# Antibody contacts with Arabidopsis VPS28-1

The target is vacuolar protein sorting-associated protein 28 homolog 1 (VPS28-1) from Arabidopsis thaliana.

Target sequence: MEVKLWNDKREREMYENFAELYAIIKATEKLEKAYIRDLISPSEYETECQKLIVHFKTLSASLKDMVPNIERFAETYKMDCSAAVYRLVTSGVPATVEHRAAASASTSSSASVVAECVQNFITSMDSLKLNMVAVDQVYPLLSDLSASLNKLSILPPDFEGKIKMKEWLLRLSKMGASDELTEQQARQLHFDLESSYNSFMAALPNAGN

Starting antibody Fv, with heavy (HC) and light (LC) chains each numbered sequentially: VH: QVQLVQSGAEVKKPGASVKVSCKASGYTFTRYGINWVRQAPGQGLEWMGWISAYEGWTDYAQKVQGRVTMTADTSTSTAYMDLRSLRSDDTAVYYCARDRGFLPYYGMDVWGQGTTVTVSS VL: DIVMTQTPLSLSVTPGQPASISCKSSQSLLHSDGKTYLYWYLQKPGQPPQLLIYEVSNRFSGVPDRFSGSGSGTDFTLKISRVEAEDVGIYYCMQSIKLPLTFGQGTKVEIK

Folding the sequences together gives this model.
């Protein structure tokens, strides 16, 4: 449909909403980075983040036909906005609200998530001891571990294990599926897993283990 | 009827440039992306890049980055691919192809007839 | 770039017999949105390519039901249950999980 011949207000609105979607993703990325770096107070962050989330929901609904997947949009325009995409698409709430909600729900569901985390740590470390060092063997293990750590509300967002496993997942994503970790890489990964496991166990309430 | 009609065959010398046109009809031009794909004689398909017909954003294959410019004219519903500094290995049939979606991920459902570009001294 | 490897590169089939083409990607084509970004095209002699199958197994409009796609992750198959004369041409798989879009080498299907 041609914009000028149709006198089509709908197409002009979609163009404006498209540009605003781009701007909101960028603004959210900057806001998330400012919060992580302690450049904005938690209360100021929460207020601004909530405004962005509400606006994003409206824009994404109006653009659903053209942009059914926001991750694909951000990839296409090379936005480098992974924190914003997580906040807007995956989480749907400010980080401060997410942490409070997780803390208030933590009592019984935490035990099963803790067990999942422990199982994923041990499986990953044991697999490396058995010399399973191909990328397609290691990546799923670290992906499962990273996902389980992200479920556990008592861990801060900057918990060592979350950071290190994301770094390893990034490294592995740049390698071919049948490539193998070098002996040095495998030793480093094993050390990082053990260090993260010890920190994890120390972070648990009533940490006897 | 949805169709893409391309400009005619071109014969060029090394170092010249070529601009291939792709006229769209039968659909809303700005709602779908346009890919450019080439095929050297006896060879497979090679993606060259994509353009958003809506706002003109482009993504180019690394092999042609710096030598290609893709544009779209919404008033005439026509996409263009300008390839510069031609070499003999640019000899190919060049296709434009509409993506099923706005972004270039959903498959190419309508193809132009192809434009043969021959680069020889 | 994601490498797409087709086998066989050439296939000669008696009319009415089945044909099967394999396509293997160097990385998973499954996106976090739950979709697998794998496509099949047919290029008949002297013609531009045409879309056959989108997202692994969905036949495009007008494509006969003798064509079926299957697979997941990195391994994909196109099957033609009974090859007809009009099915002659070169078949390509393509991925769109990641730019640049990449195609397999092509599989030439001929009638013998």

All structures and outcomes here are computed predictions, not experimental measurements.

## HC CDR2 and neighbouring loops

Does swapping HC glutamate 55 to asparagine and HC tryptophan 57 to tyrosine outperform the starting design?

Prediction: No, it performs on par. HC Asn55 keeps the hydrogen bond to target Tyr77 but loses the packing. HC Tyr57 still rests against that ring, without tryptophan's bond to the target Thr76 backbone. The starting design remains the current lead.

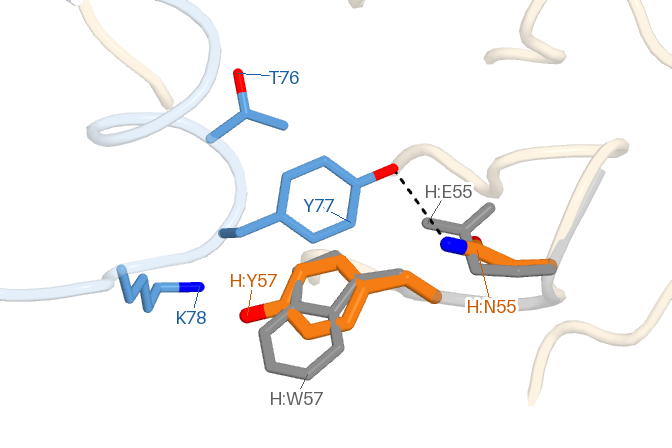
HC glutamate 55 to asparagine and tryptophan 57 to tyrosine are overlaid on the new pose, with old side chains gray, new ones orange, and target Thr76, Tyr77 and Lys78 blue. Throughout, dashed lines are the polar contacts of just the one model drawn; the discussion ignores those that don't recur across predictions.

Which direction does binding move with HC serine 52 to methionine and HC proline 104 to serine?

Prediction: Sharply downward. HC Ser52 and Pro104 only graze target Tyr77 and Thr76, respectively, and the variant cannot be placed reliably. Crowding by methionine or loss of proline's rigidity could be responsible.

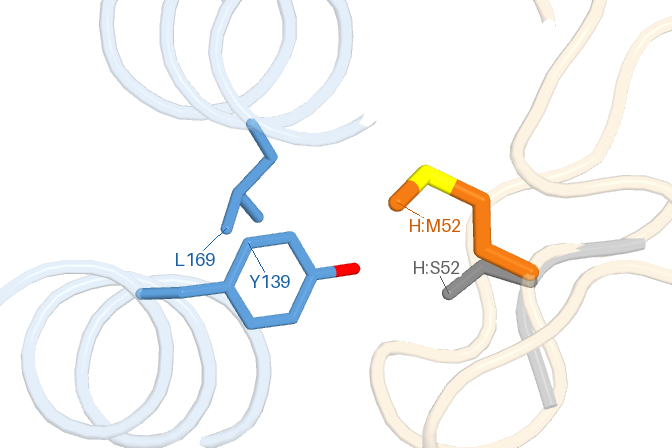
HC serine 52 to methionine is overlaid on the new pose, with target Tyr139 and Leu169.

Are HC tyrosine 54 to leucine, glutamate 55 to tyrosine and tryptophan 57 to tyrosine likely to make the binder stickier?

Prediction: No, likely unchanged. HC Leu54 gives up backbone bonds to target Glu11 and Tyr15 while adding contact with Met14. HC Tyr55 gains packing and bonds to the target backbone at Tyr15 and Ala19, but loses the Tyr77 hydrogen bond. HC Tyr57 again drops the target Thr76 bond. Gains and losses may cancel.

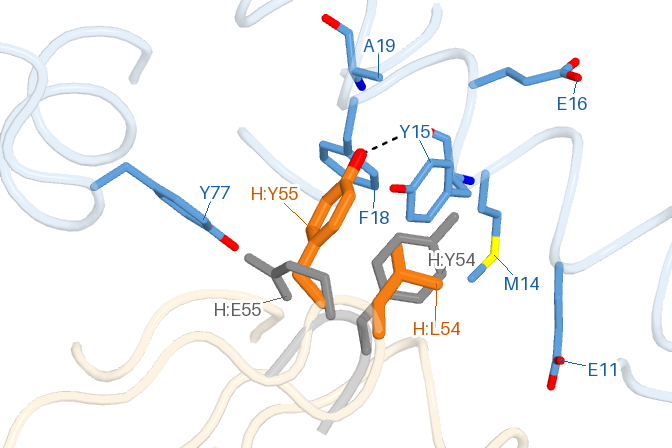
HC tyrosine 54 to leucine and glutamate 55 to tyrosine appear with target Met14, Tyr15, Phe18 and Tyr77.

Is the variant with HC tyrosine 105 to aspartate and LC aspartate 33 to asparagine an improvement or a regression?

Prediction: A large regression. In the current lead, HC Tyr105 lies against target Arg72 and Thr76, hydrogen-bonding to the latter, while LC Asp33 bonds to target Asn69. The variant has no dependable pose, so lost aromatic packing is only a possible explanation.

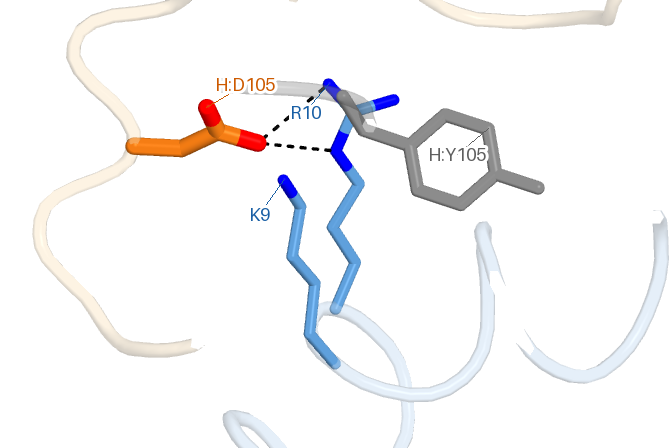
HC tyrosine 105 to aspartate is overlaid on the new pose, with target Lys9 and Arg10.

Does swapping HC glutamate 55 to glutamine and HC tryptophan 57 to tyrosine outperform the current lead?

Prediction: Yes, and both swaps carry forward. HC Gln55 retains both packing and hydrogen bonding with target Tyr77, while HC Tyr57 keeps its packing but loses the target Thr76 bond. The earlier asparagine variant differs only at HC position 55, suggesting that glutamine's extra reach suits this site.

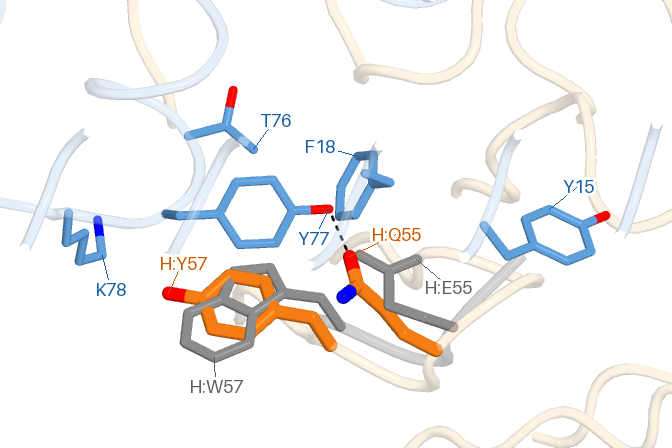
HC glutamate 55 to glutamine and tryptophan 57 to tyrosine appear with target Tyr15, Phe18, Thr76 and Tyr77.

Which direction does binding move with HC tyrosine 54 to leucine and HC glutamine 55 to glutamate?

Prediction: Upward, giving a new lead. HC Leu54 loses the bond to the target Tyr15 backbone but extends its packing from Tyr15 and Phe18 to Trp6 and Met14, and its backbone bonds to target Lys4. HC Glu55 holds target Tyr77 and adds contact with Tyr15 and Phe18. Better coverage of this hydrophobic patch may explain the gain, though neither swap is isolated.

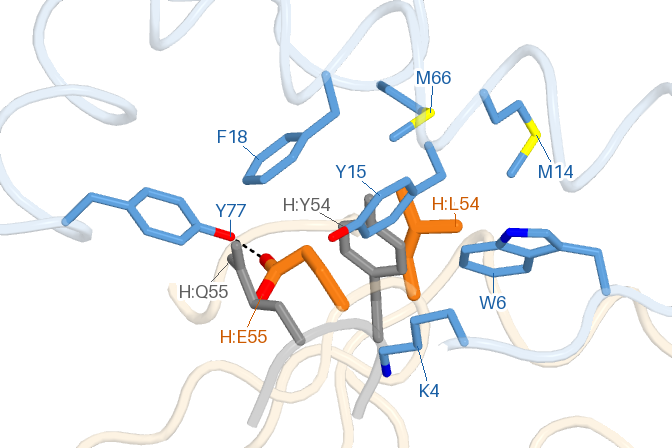
HC tyrosine 54 to leucine and glutamine 55 to glutamate appear with target Lys4, Trp6, Met14, Tyr15, Phe18 and Tyr77.

## HC CDR1 and the CDR3 loops

Are HC threonine 30 to lysine and HC tyrosine 32 to histidine likely to make the binder stickier?

Prediction: No, likely unchanged, so neither is kept. HC Thr30 only brushes target Glu11 and Met14, whereas lysine lies against both and forms a salt bridge with Glu11. Neither residue at HC position 32 makes steady contact. The cost of desolvating and ordering lysine may offset the bridge.

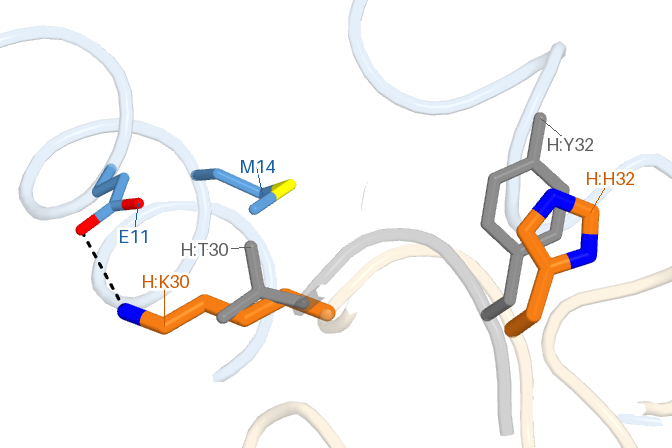
HC threonine 30 to lysine and tyrosine 32 to histidine appear with target Glu11 and Met14.

Is the variant with HC tyrosine 105 to threonine and LC isoleucine 97 to glutamate an improvement or a regression?

Prediction: A regression. HC Thr105 still touches target Arg72 but loses the hydrogen bond to Thr76. LC Glu97 keeps its backbone bond to target Arg72 and adds a salt bridge. That apparently fails to offset the losses, which include HC Arg31 and Leu54 packing against target Met14.

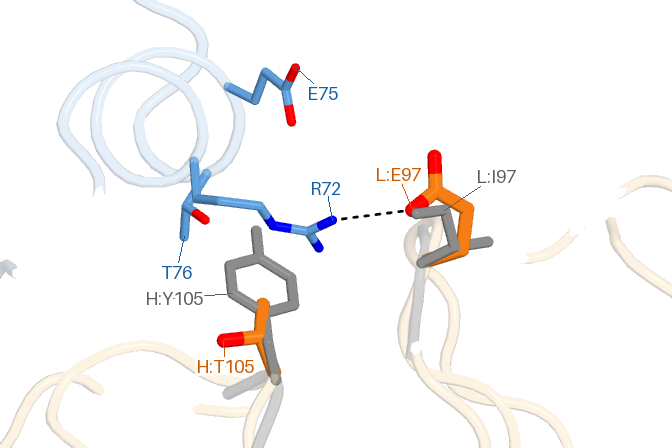
HC tyrosine 105 to threonine and LC isoleucine 97 to glutamate appear with target Arg72, Glu75 and Thr76.

Does swapping HC glycine 101 to asparagine outperform the current lead?

Prediction: Yes, and the swap is kept. Glycine makes no steady target contact, whereas HC Asn101 hydrogen-bonds to the backbone of target Asp65. HC Arg31 gains a bond to that backbone too. This lone swap earns the credit, plausibly because its small, neutral amide anchors CDR3.

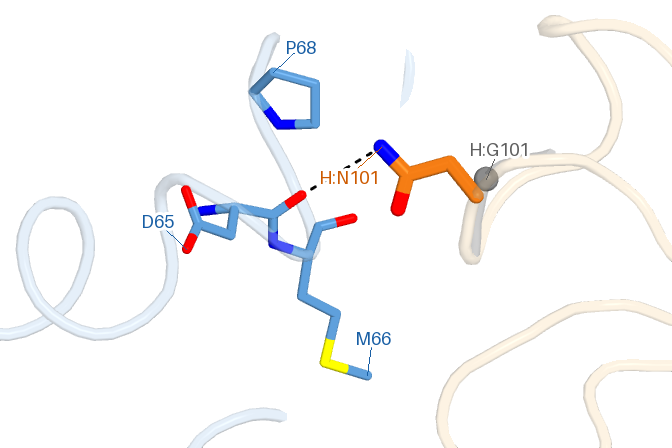
HC glycine 101 to asparagine appears with target Asp65, Met66 and Pro68.

## HC position 101 and the surrounding loops

Which direction does binding move with HC threonine 30 to lysine and HC asparagine 101 to lysine?

Prediction: Sharply downward. In the current lead, HC Thr30 hydrogen-bonds to target Glu11 and HC Asn101 to target Asp65, but the variant yields no trustworthy pose. Since HC Lys30 is tolerated in an earlier variant, suspicion falls on the long, charged HC Lys101.

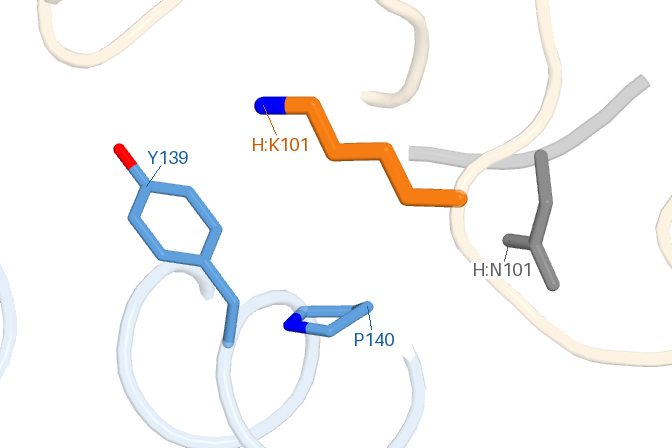
HC asparagine 101 to lysine is overlaid on the new pose, with target Tyr139 and Pro140.

Are HC threonine 30 to arginine and HC asparagine 101 to glycine likely to make the binder stickier?

Prediction: No, likely less sticky. HC Arg30 replaces threonine's hydrogen bond to target Glu11 with a salt bridge and reaches Met14. HC Gly101 forfeits the bond to target Asp65, which probably matters more.

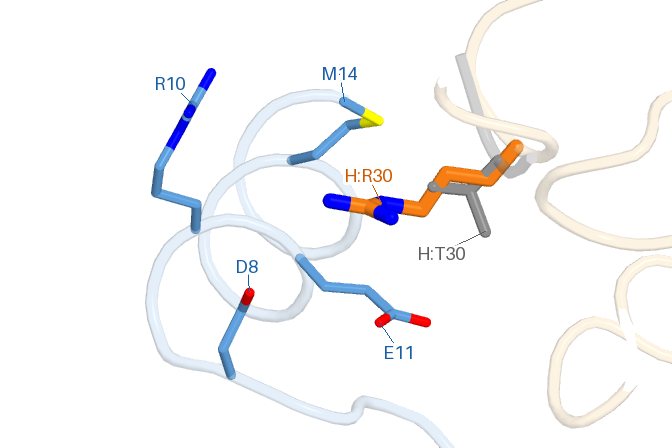
HC threonine 30 to arginine appears with target Asp8, Arg10, Glu11 and Met14.

Is the variant with HC threonine 28 to proline, threonine 30 to lysine and asparagine 101 to glycine an improvement or a regression?

Prediction: A regression. HC Pro28 loses a faint contact with target Glu11, while HC Lys30 forms a salt bridge to it. Both bonds to the target Asp65 backbone disappear, and HC Arg31 sits near the like-charged target Arg10. Either change could contribute.

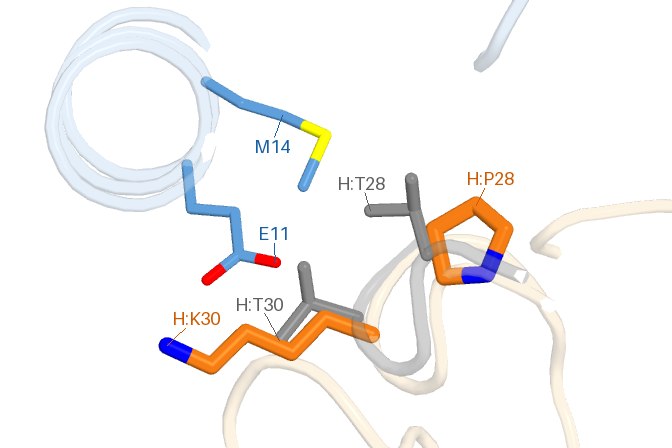
HC threonine 28 to proline and threonine 30 to lysine appear with target Glu11 and Met14.

Does swapping HC threonine 30 to lysine, leucine 54 to isoleucine and asparagine 101 to glycine outperform the current lead?

Prediction: No, it underperforms. HC Ile54 covers target Met14, Tyr15 and Phe18 as leucine does, and HC Lys30 pairs with target Glu11. Both bonds to target Asp65 are again missing, pointing to the glycine.

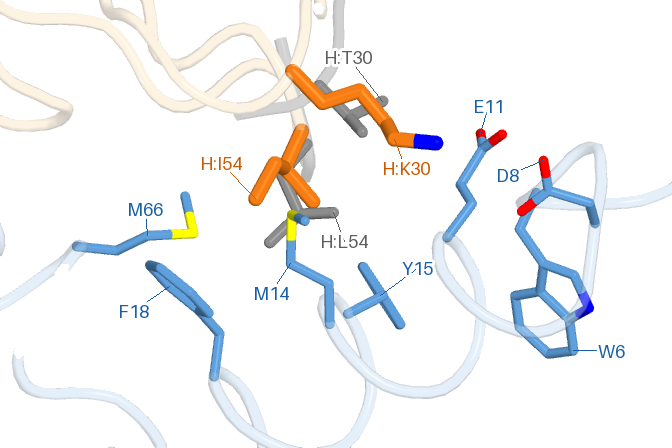
HC leucine 54 to isoleucine and threonine 30 to lysine appear with target Glu11, Met14, Tyr15 and Phe18.

Which direction does binding move with HC leucine 54 to tyrosine, HC asparagine 101 to glycine and LC serine 32 to arginine?

Prediction: Sharply downward. HC Tyr54 keeps the packing and adds backbone bonds to target Met14 and Tyr15. LC Arg32 turns a hydrogen bond with target Glu71 into a salt bridge and reaches Asp136. The bonds to target Asp65 vanish, but the contacts do not explain so large a fall.

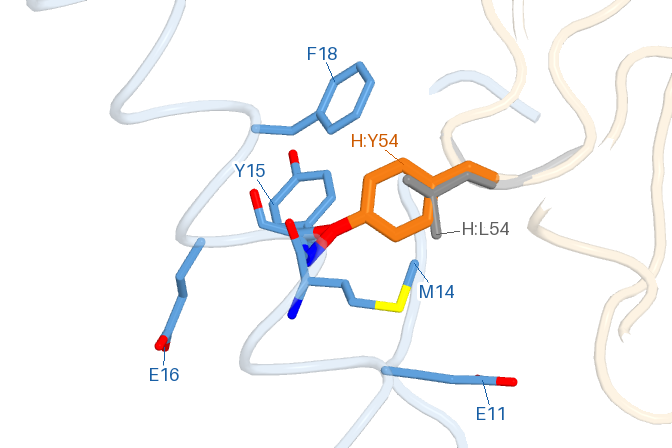
HC leucine 54 to tyrosine is overlaid on the new pose, with target Met14, Tyr15 and Phe18.

## The whole interface

The best design carries three net HC swaps: tyrosine 54 to leucine, tryptophan 57 to tyrosine and glycine 101 to asparagine. It is predicted to bind far better than the start, with moderate confidence in its interface.

Final sequence: VH: QVQLVQSGAEVKKPGASVKVSCKASGYTFTRYGINWVRQAPGQGLEWMGWISALEGYTDYAQKVQGRVTMTADTSTSTAYMDLRSLRSDDTAVYYCARDRNFLPYYGMDVWGQGTTVTVSS VL: DIVMTQTPLSLSVTPGQPASISCKSSQSLLHSDGKTYLYWYLQKPGQPPQLLIYEVSNRFSGVPDRFSGSGSGTDFTLKISRVEAEDVGIYYCMQSIKLPLTFGQGTKVEIK

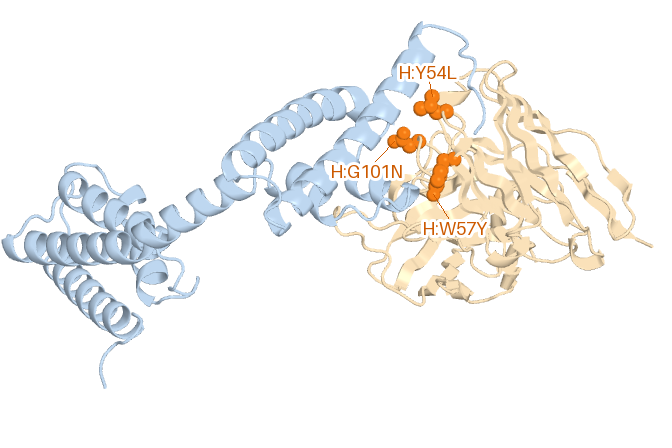
The final complex shows the target in pale blue, the binder in pale orange and the changed side chains as orange spheres.

The predictions favor an aliphatic HC Leu54 against target Met14, Tyr15 and Phe18, alongside glutamate or glutamine at HC position 55 and an aromatic HC residue 57 against target Tyr77. The clearest single preference is for the neutral amide of HC Asn101 at the target Asp65 backbone.

They also favor retaining HC Tyr105 against target Arg72 and Thr76. Other contacts persist but go untested: hydrophobic HC Trp50, Phe102 and Leu103, and the salt bridge from HC Asp59 to target Lys78.

Variants that shrink HC Tyr105, replace HC Asn101 with glycine or lysine, or combine HC Met52 with Ser104 are disfavored. No variant adding a salt bridge to target Glu11, Glu71 or Arg72 improves predicted binding, so the predictions argue against trading packing or backbone hydrogen bonds for extra charge pairs.